Biochemist: The target is YlyA, an uncharacterized protein from Bacillus subtilis.

Target sequence: MNDQLTAIYTELLLMKEELQSRLFEYSCFQVSTSPQAAINQKQKATLIYHIKEELQDVLLALSKIENGTFGYCEETGAPIPLAKLAVLPTARTANDFLYSVQFEKKTLPIWKSTDIEYGQALYE

Starting minibinder: NPFAELLAFTPESIEAFTNYFRQIGLRPLKQFIKVVELEIKEIDPNSKKAKGLKRVLAAAKKLEKEMSQ

Co-folded model of the target and the binder:
């Protein structure tokens, strides 16, 4: 219903503001490096990568709502129930709701960098 | 990804998953929990996968409680 889509849109706007605020905080970087600077820098780079990827997905989902294409699997064109999209509004395919896909998105890109060109994304 | 599925159901991979969410934050963790709950509802509750996902869910919920305090 329109109320559920409105709630999803509002949640996406909040996610956008939070992610942009986190990226701004890292760009206003505190130079007080700890004795573990090398470990902290790798963890920070990993966190920044994931925040940027999520922000891109949030912006795409917002664009889809604004242009009337939200709610469809990008692979099959089949509708995705709004009740599921309320849980994961950034989902692009039906497979995005699988644990194994979420595991890959949340953990594997860091150690599989040679299989992904996200190294270039770190300079965006 | 057979490697990801093998890792996701071992105690080591579950711990890695929860430690990742300790770094990335509470809101992504809450969303992840809800996504796992959706998948459990859609699969055979007696399957090996359902049992593995319930262990993941238990670990994630424990972390959520710790991070909410």
């Amino acid at each position: 219903m329109n109320d559920q889509l409105t709630a999803i849109y509002t949640e996406l706007l909040l996610m956008k503001e939070e992610l942009q605020s986190r990226l701004f905080e890292y760009s206003c970087f505190q130079v007080s490096t700890s004795p573990q600077a090398a470990i902290n820098q790798k963890q920070k780079a990993t966190l920044i990568y994931h925040i940027k990827e999520e922000l891109q997905d949030v912006l795409l989902a917002l664009s889809k709502i604004e242009n009337g294409t939200f709610g469809y699997c990008e692979e099959t064109g089949a509708p995705i129930p709004l009740a599921k999209l309320a849980v994961l509004p950034t989902a692009r395919t039906a497979n995005d709701f699988l644990y194994s896909v979420q595991f890959e998105k949340k953990t594997l890109p860091i150690w599989k960098s040679t299989d992904i060109e996200y190294g270039q994304a770190l300079y965006e | 990804n057979p490697f990801a599925e093998l890792l996701a159901f071992t105690p080591e991979s579950i711990e890695a998953f929860t430690n990742y969410f300790r770094q990335i934050g509470l809101r992504p963790l809450k969303q992840f929990i809800k996504v796992v709950e959706l998948e459990i509802k859609e699969i055979d509750p007696n399957s090996k996968k359902a049992k593995g996902l319930k262990r993941v869910l238990a670990a994630a919920k424990k972390l959520e409680k710790e991070m909410s305090q």

Every structure and effect we discuss is predicted, and none is measured.

What happens with the binder substitutions R22->E and Q23->F?

Structural biologist: Binder R22 has no stable partner, and Q23 only grazes target R22, Q43 and L47. The pair is computed to be probably unfavorable, so the starting design remains the current lead. E22 stays free, while F23 lies against target Y26, F29, L47 and I51 and makes a backbone hydrogen bond to target R22. The binder shifts, but these added contacts don't explain the result.

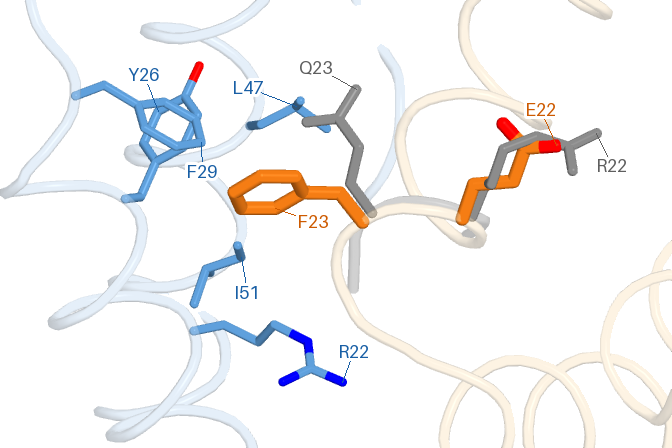
Q23->F and R22->E near target R22, Y26, F29, L47 and I51, with the old binder overlaid on the new pose, old side chains gray, new ones orange and target residues blue. Dashes in these pictures mark polar contacts in a single prediction; only those that persist from model to model count as bonds in the text.

Biochemist: What about F17->K with K34->Y?

Structural biologist: F17 rests on target F103, and K34 brushes target V87. Expected affinity is essentially unchanged, and neither is kept. K17 still meets F103, and Y34 reaches target K84, V87 and F97. The binder moves and gives up contacts with target L88 and L98, possibly cancelling the gains.

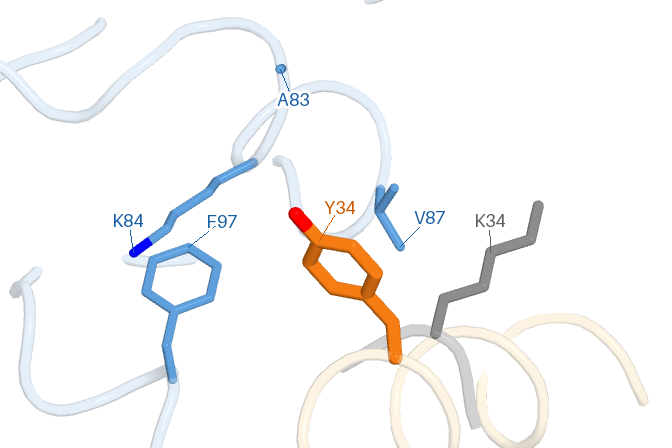
K34->Y beside target K84, V87 and F97.

Biochemist: And F17->R with R27->V?

Structural biologist: F17 contacts target F103, and R27 forms a salt bridge with target E18. The modelled interaction gets weaker. In a shifted pose, R17 touches target K106 and hydrogen-bonds to T107. V27 contacts E18 and makes a backbone hydrogen bond to it, but cannot pair with its charge, which may be the cost.

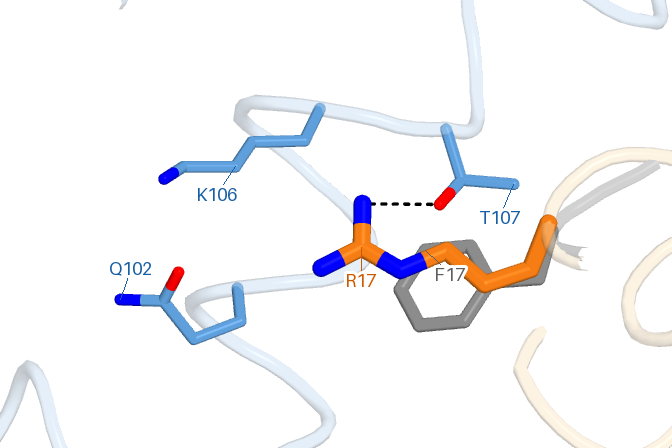
F17->R near target Q102, K106 and T107, with the old binder overlaid on the new pose.

Biochemist: How do E5->Y and R27->F fare?

Structural biologist: E5 has no lasting contact, while R27 has that bridge to target E18. The modelled interface deteriorates sharply. The binder cannot be placed reliably, so its new contacts are unknown. Losing the positive charge is again a possible cause.

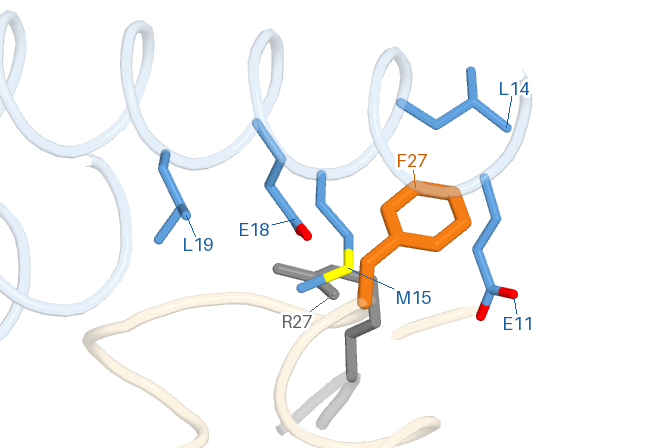
R27->F with target M15, E18 and L19.

Biochemist: What do F17->L and V35->H do?

Structural biologist: F17 sits on target F103, and V35 against target L88 and F97. The variant is computed to be about neutral and is not carried forward. L17 spreads across target Y99, F103, K106 and T107, and H35 hydrogen-bonds to the backbone of F97. The binder repositions and loses its bridge to target E18, so gains and losses may balance.

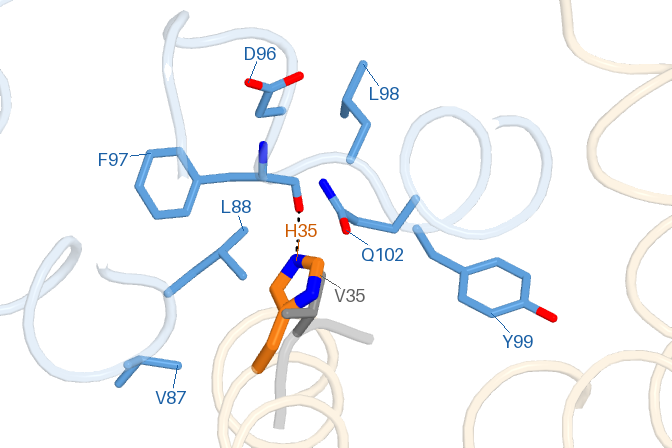
V35->H among target L88, F97 and Q102.

Biochemist: What about F3->A and E39->V?

Structural biologist: F3 has no regular partner, whereas E39 touches target L98 and hydrogen-bonds to the backbone of Y99. The pair is expected to reduce affinity. The pose changes, with A3 meeting target E104 and V39 meeting target Y99 and F103. Valine's side chain cannot hydrogen-bond, so an anchor may be gone.

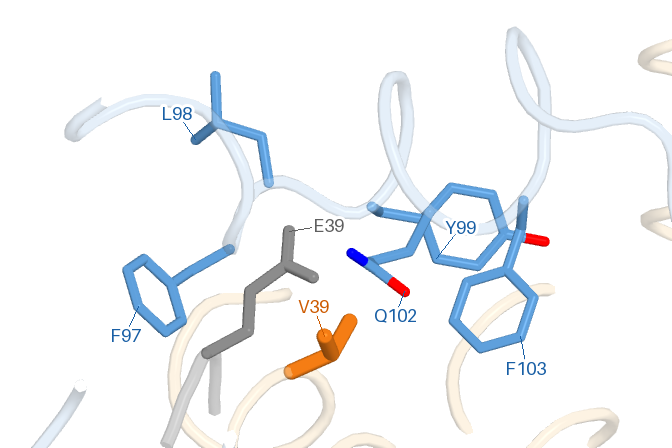
E39->V near target L98, Y99 and F103.

Biochemist: And I24->Q with K49->E?

Structural biologist: I24 lies against target L47 and H50, with a backbone hydrogen bond to target R22. K49 has no stable contact. The modelled interface improves greatly, and this becomes the current lead. Q24 retains the backbone bond and L47, while E49 stays free. Elsewhere, binder A8 and F9 engage target Y99, and A8 also meets F103. Covering those aromatic rings may supply the gain, but neither substitution can be credited alone.

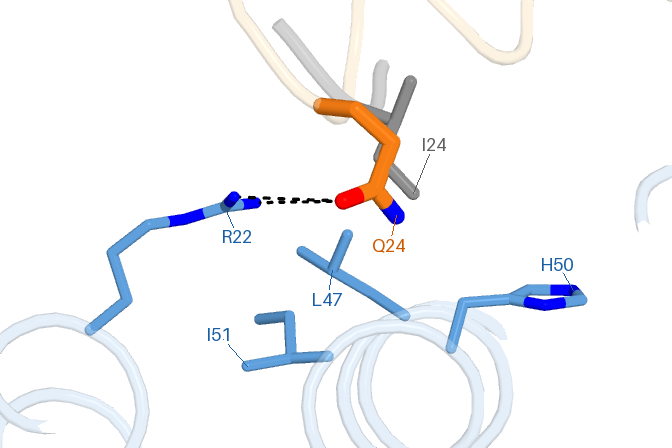
I24->Q beside target R22, L47 and H50.

Biochemist: What do P2->S and S13->G do on that background?

Structural biologist: P2, in a loop, makes no consistent contact, and S13, in the second helix, touches target F103 and W111. The modelled interaction gets slightly stronger, so both join the current lead. S2 remains free, and G13 only skims F103. The contacts offer no clear explanation.

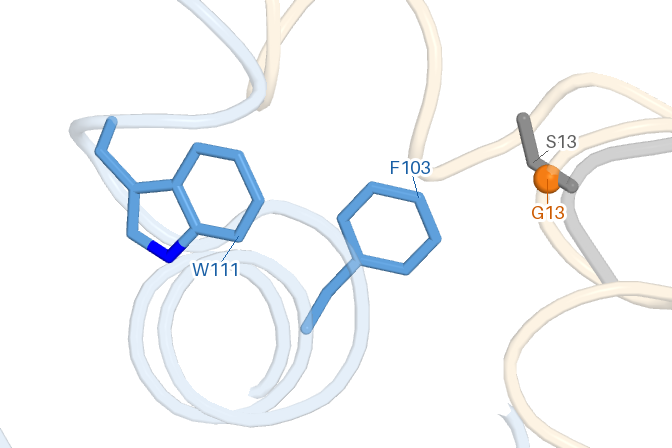
S13->G beside target F103 and W111.

Biochemist: How about A16->K with Q24->M?

Structural biologist: A16 touches target T107, and Q24 now hydrogen-bonds to target R22 through both backbone and side chain. The pair is computed to be slightly unfavorable. K16 still meets T107, while M24 keeps the backbone bond and lies against target L47, H50 and I51. Nonpolar contact may not quite repay the lost side-chain bond.

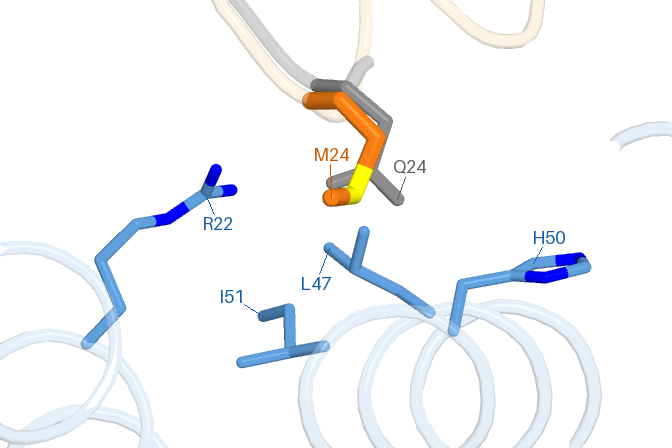
Q24->M among target R22, L47, H50 and I51.

Biochemist: And A8->S with L53->V?

Structural biologist: Both old residues touch target Y99, from the first and fourth helices. A8 also makes a backbone hydrogen bond to it and contacts target F103. The modelled interface deteriorates. S8 hydrogen-bonds to Y99 and V53 still reaches it, but binder F9, F17 and F32 all lose it. The nonpolar enclosure around this tyrosine seems sensitive to small changes.

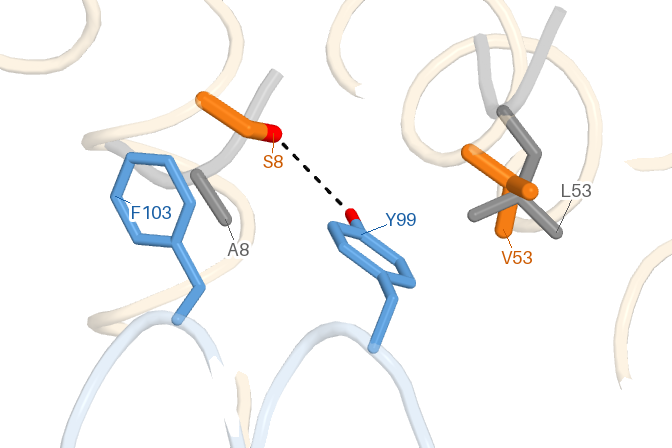
A8->S and L53->V with target Y99 and F103.

Biochemist: What happens with Q24->Y and R27->S?

Structural biologist: Q24 bonds to target R22. In the current lead, R27 touches target M15 and bridges to both E18 and E54, despite the like charge of target R22 nearby. This variant is expected to reduce affinity greatly. Y24 contacts target L47, H50, I51 and K106, S27 only hydrogen-bonds to E18, and the binder shifts. The lost salt bridges are a likely cause, though tyrosine's bulk may contribute.

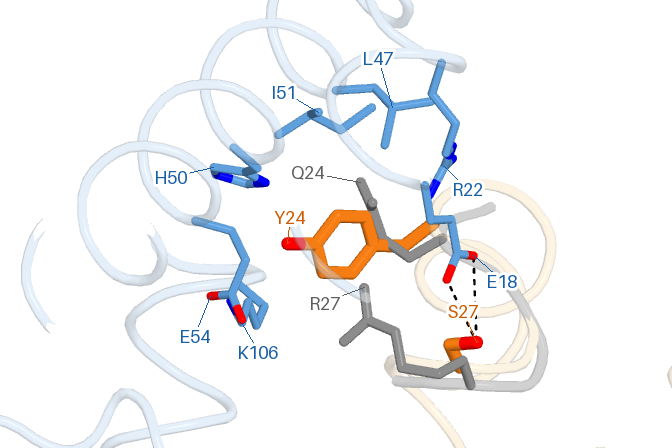
Q24->Y and R27->S near target E18, R22, H50 and E54.

Biochemist: What about A8->K and A16->Y?

Structural biologist: A8 nestles against target Y99 and F103, and A16 against target T107. Here the modelled interaction gets weaker. Y16 reaches target F103, Y118 and L122 and bonds to the backbone of T107. K8 still touches Y99 but loses the backbone bond, and binder F9 and F17 let go of that ring. Lysine may be too large for this spot.

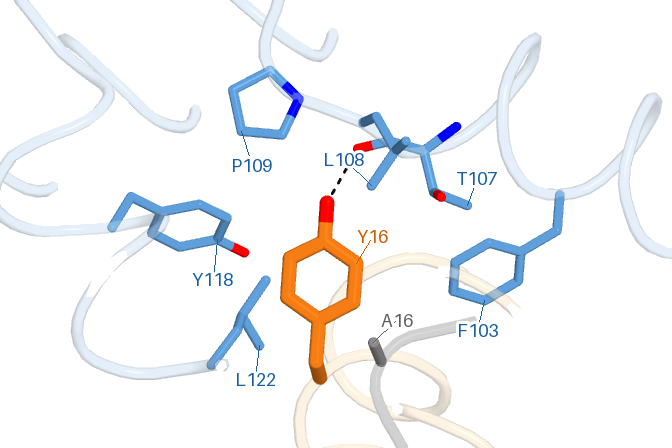
A16->Y among target F103, T107, Y118 and L122.

Biochemist: And Y20->E with R27->N?

Structural biologist: Y20 lies against target H50 and K106, while R27 pairs with target E18 and E54. The combination is computed to be strongly unfavorable. E20 hydrogen-bonds to H50 and N27 to E18, but these bonds apparently cannot replace the ring's packing and the salt bridges.

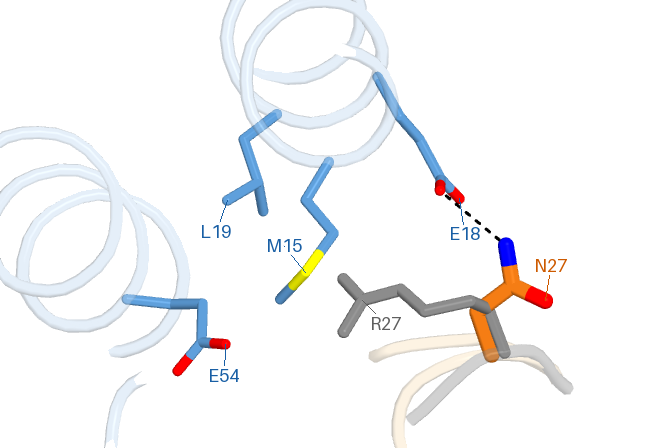
R27->N near target M15, E18 and E54.

Biochemist: How do Y20->W and F21->E fare?

Structural biologist: Both old rings touch target K106, and Y20 also meets target H50. The modelled interface deteriorates. W20 adds target T46 and I110, and E21 forms a salt bridge with K106, but binder Q24 loses its side-chain bond to target R22. The larger ring may disturb the fit, or the charge pair may be worth less than phenylalanine's packing.

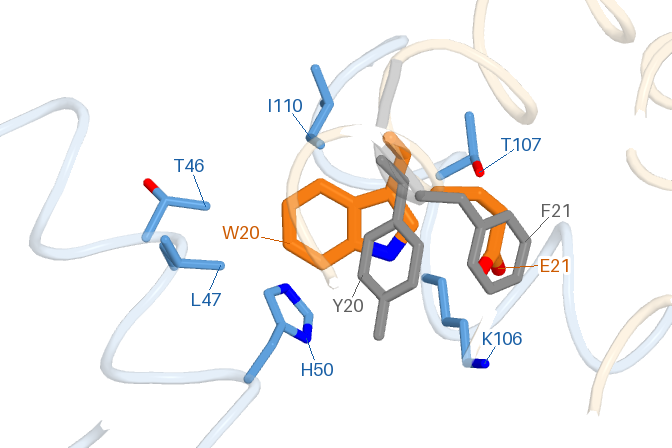
Y20->W and F21->E near target T46, H50, K106 and I110.

Biochemist: What do A4->Y and A16->L do?

Structural biologist: A4 touches target E104, and A16 target T107. The modelled interaction holds about level, and the current lead stands. Y4 adds target W111, and L16 adds target I110 and W111. There seems to be room for bulk here, but little reward.

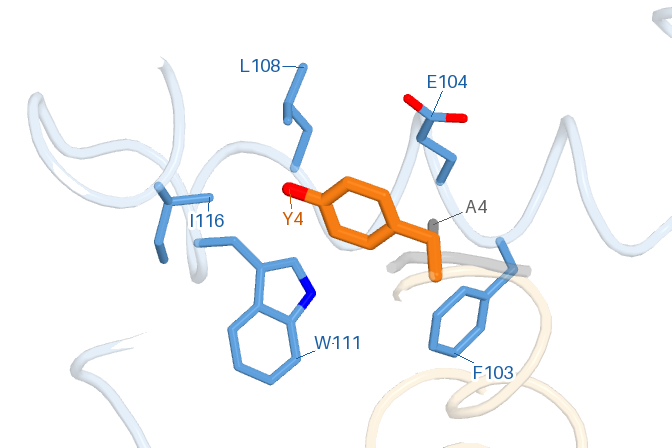
A4->Y near target E104 and W111.

Biochemist: And E5->S with L53->Y?

Structural biologist: E5 grazes target S100, and L53 rests on target Y99. These substitutions are expected to reduce affinity. S5 is as marginal as E5. Y53 hydrogen-bonds to the backbone of Y99, while binder E39 loses its own bond there and bridges to target K84. The tyrosine may displace a more useful partner.

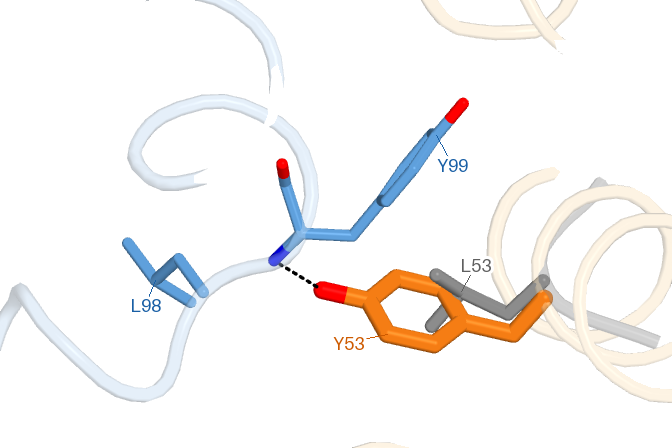
L53->Y beside target L98 and Y99.

Biochemist: What about I14->V with F17->L?

Structural biologist: I14 hardly reaches target Y99, and F17 contacts target Y99 and F103. The pair is expected to enhance affinity slightly and joins the current lead. V14 has no stable contact, while L17 keeps both rings and adds target K106 and T107. Leucine may fit this helical face better, though it never appears alone and its pairing with V35->H is neutral.

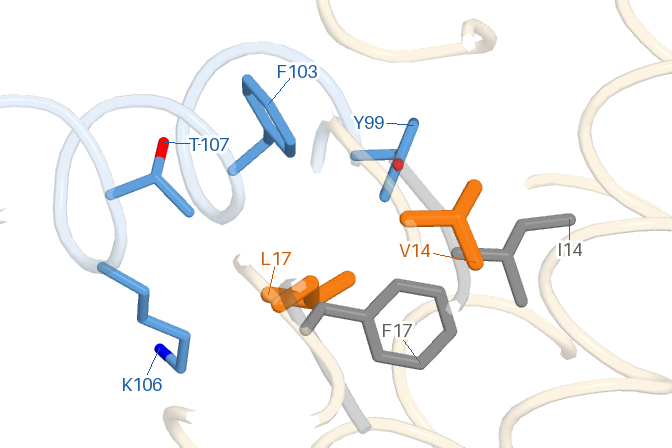
F17->L and I14->V with target Y99, F103, K106 and T107.

Biochemist: Which design comes out best overall?

Structural biologist: That one, carrying P2->S, S13->G, I14->V, F17->L, I24->Q and K49->E. Together they are expected to enhance affinity greatly over the start, and the interface is predicted with confidence.

Final sequence: NSFAELLAFTPEGVEALTNYFRQQGLRPLKQFIKVVELEIKEIDPNSKEAKGLKRVLAAAKKLEKEMSQ

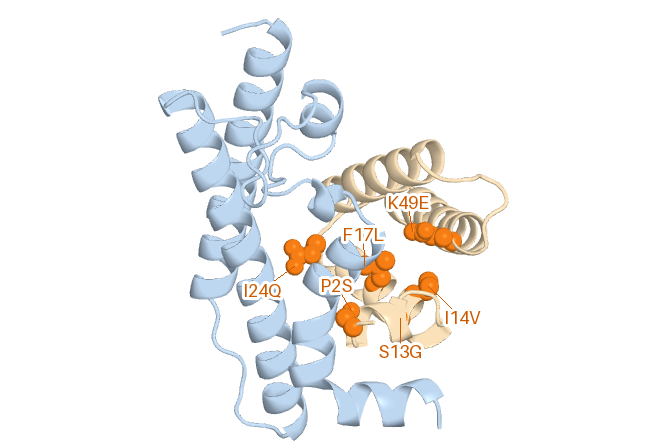
The final complex, with the target pale blue, the binder pale orange and side chains that differ from the start as orange spheres.

Biochemist: So what does this target want from a binder?

Structural biologist: The substitutions come in pairs, so individual preferences are inferred. The predictions favor a close nonpolar fit around target Y99 and F103, using a small alanine at binder position 8, phenylalanines at 9 and 32, and leucines at 17 and 53. They favor arginine at 27, facing target E18 and E54, since every variant replacing it is computed to be unfavorable. Glutamine at 24 suits target R22, and binder Y20 and F21 supply rings for the patch around target H50 and K106.

Along the binder's third helix, V35 and L38 cover target V87, L88 and F97, while glutamates at 39 and 42 engage the backbone of target Y99 and the charge of K84. The predictions argue against removing the glutamate at 39, putting polar or long side chains at 8, or resizing 53. Extra contacts from large side chains bring no predicted benefit in these variants, so preserving the existing fit and polar pairings comes first.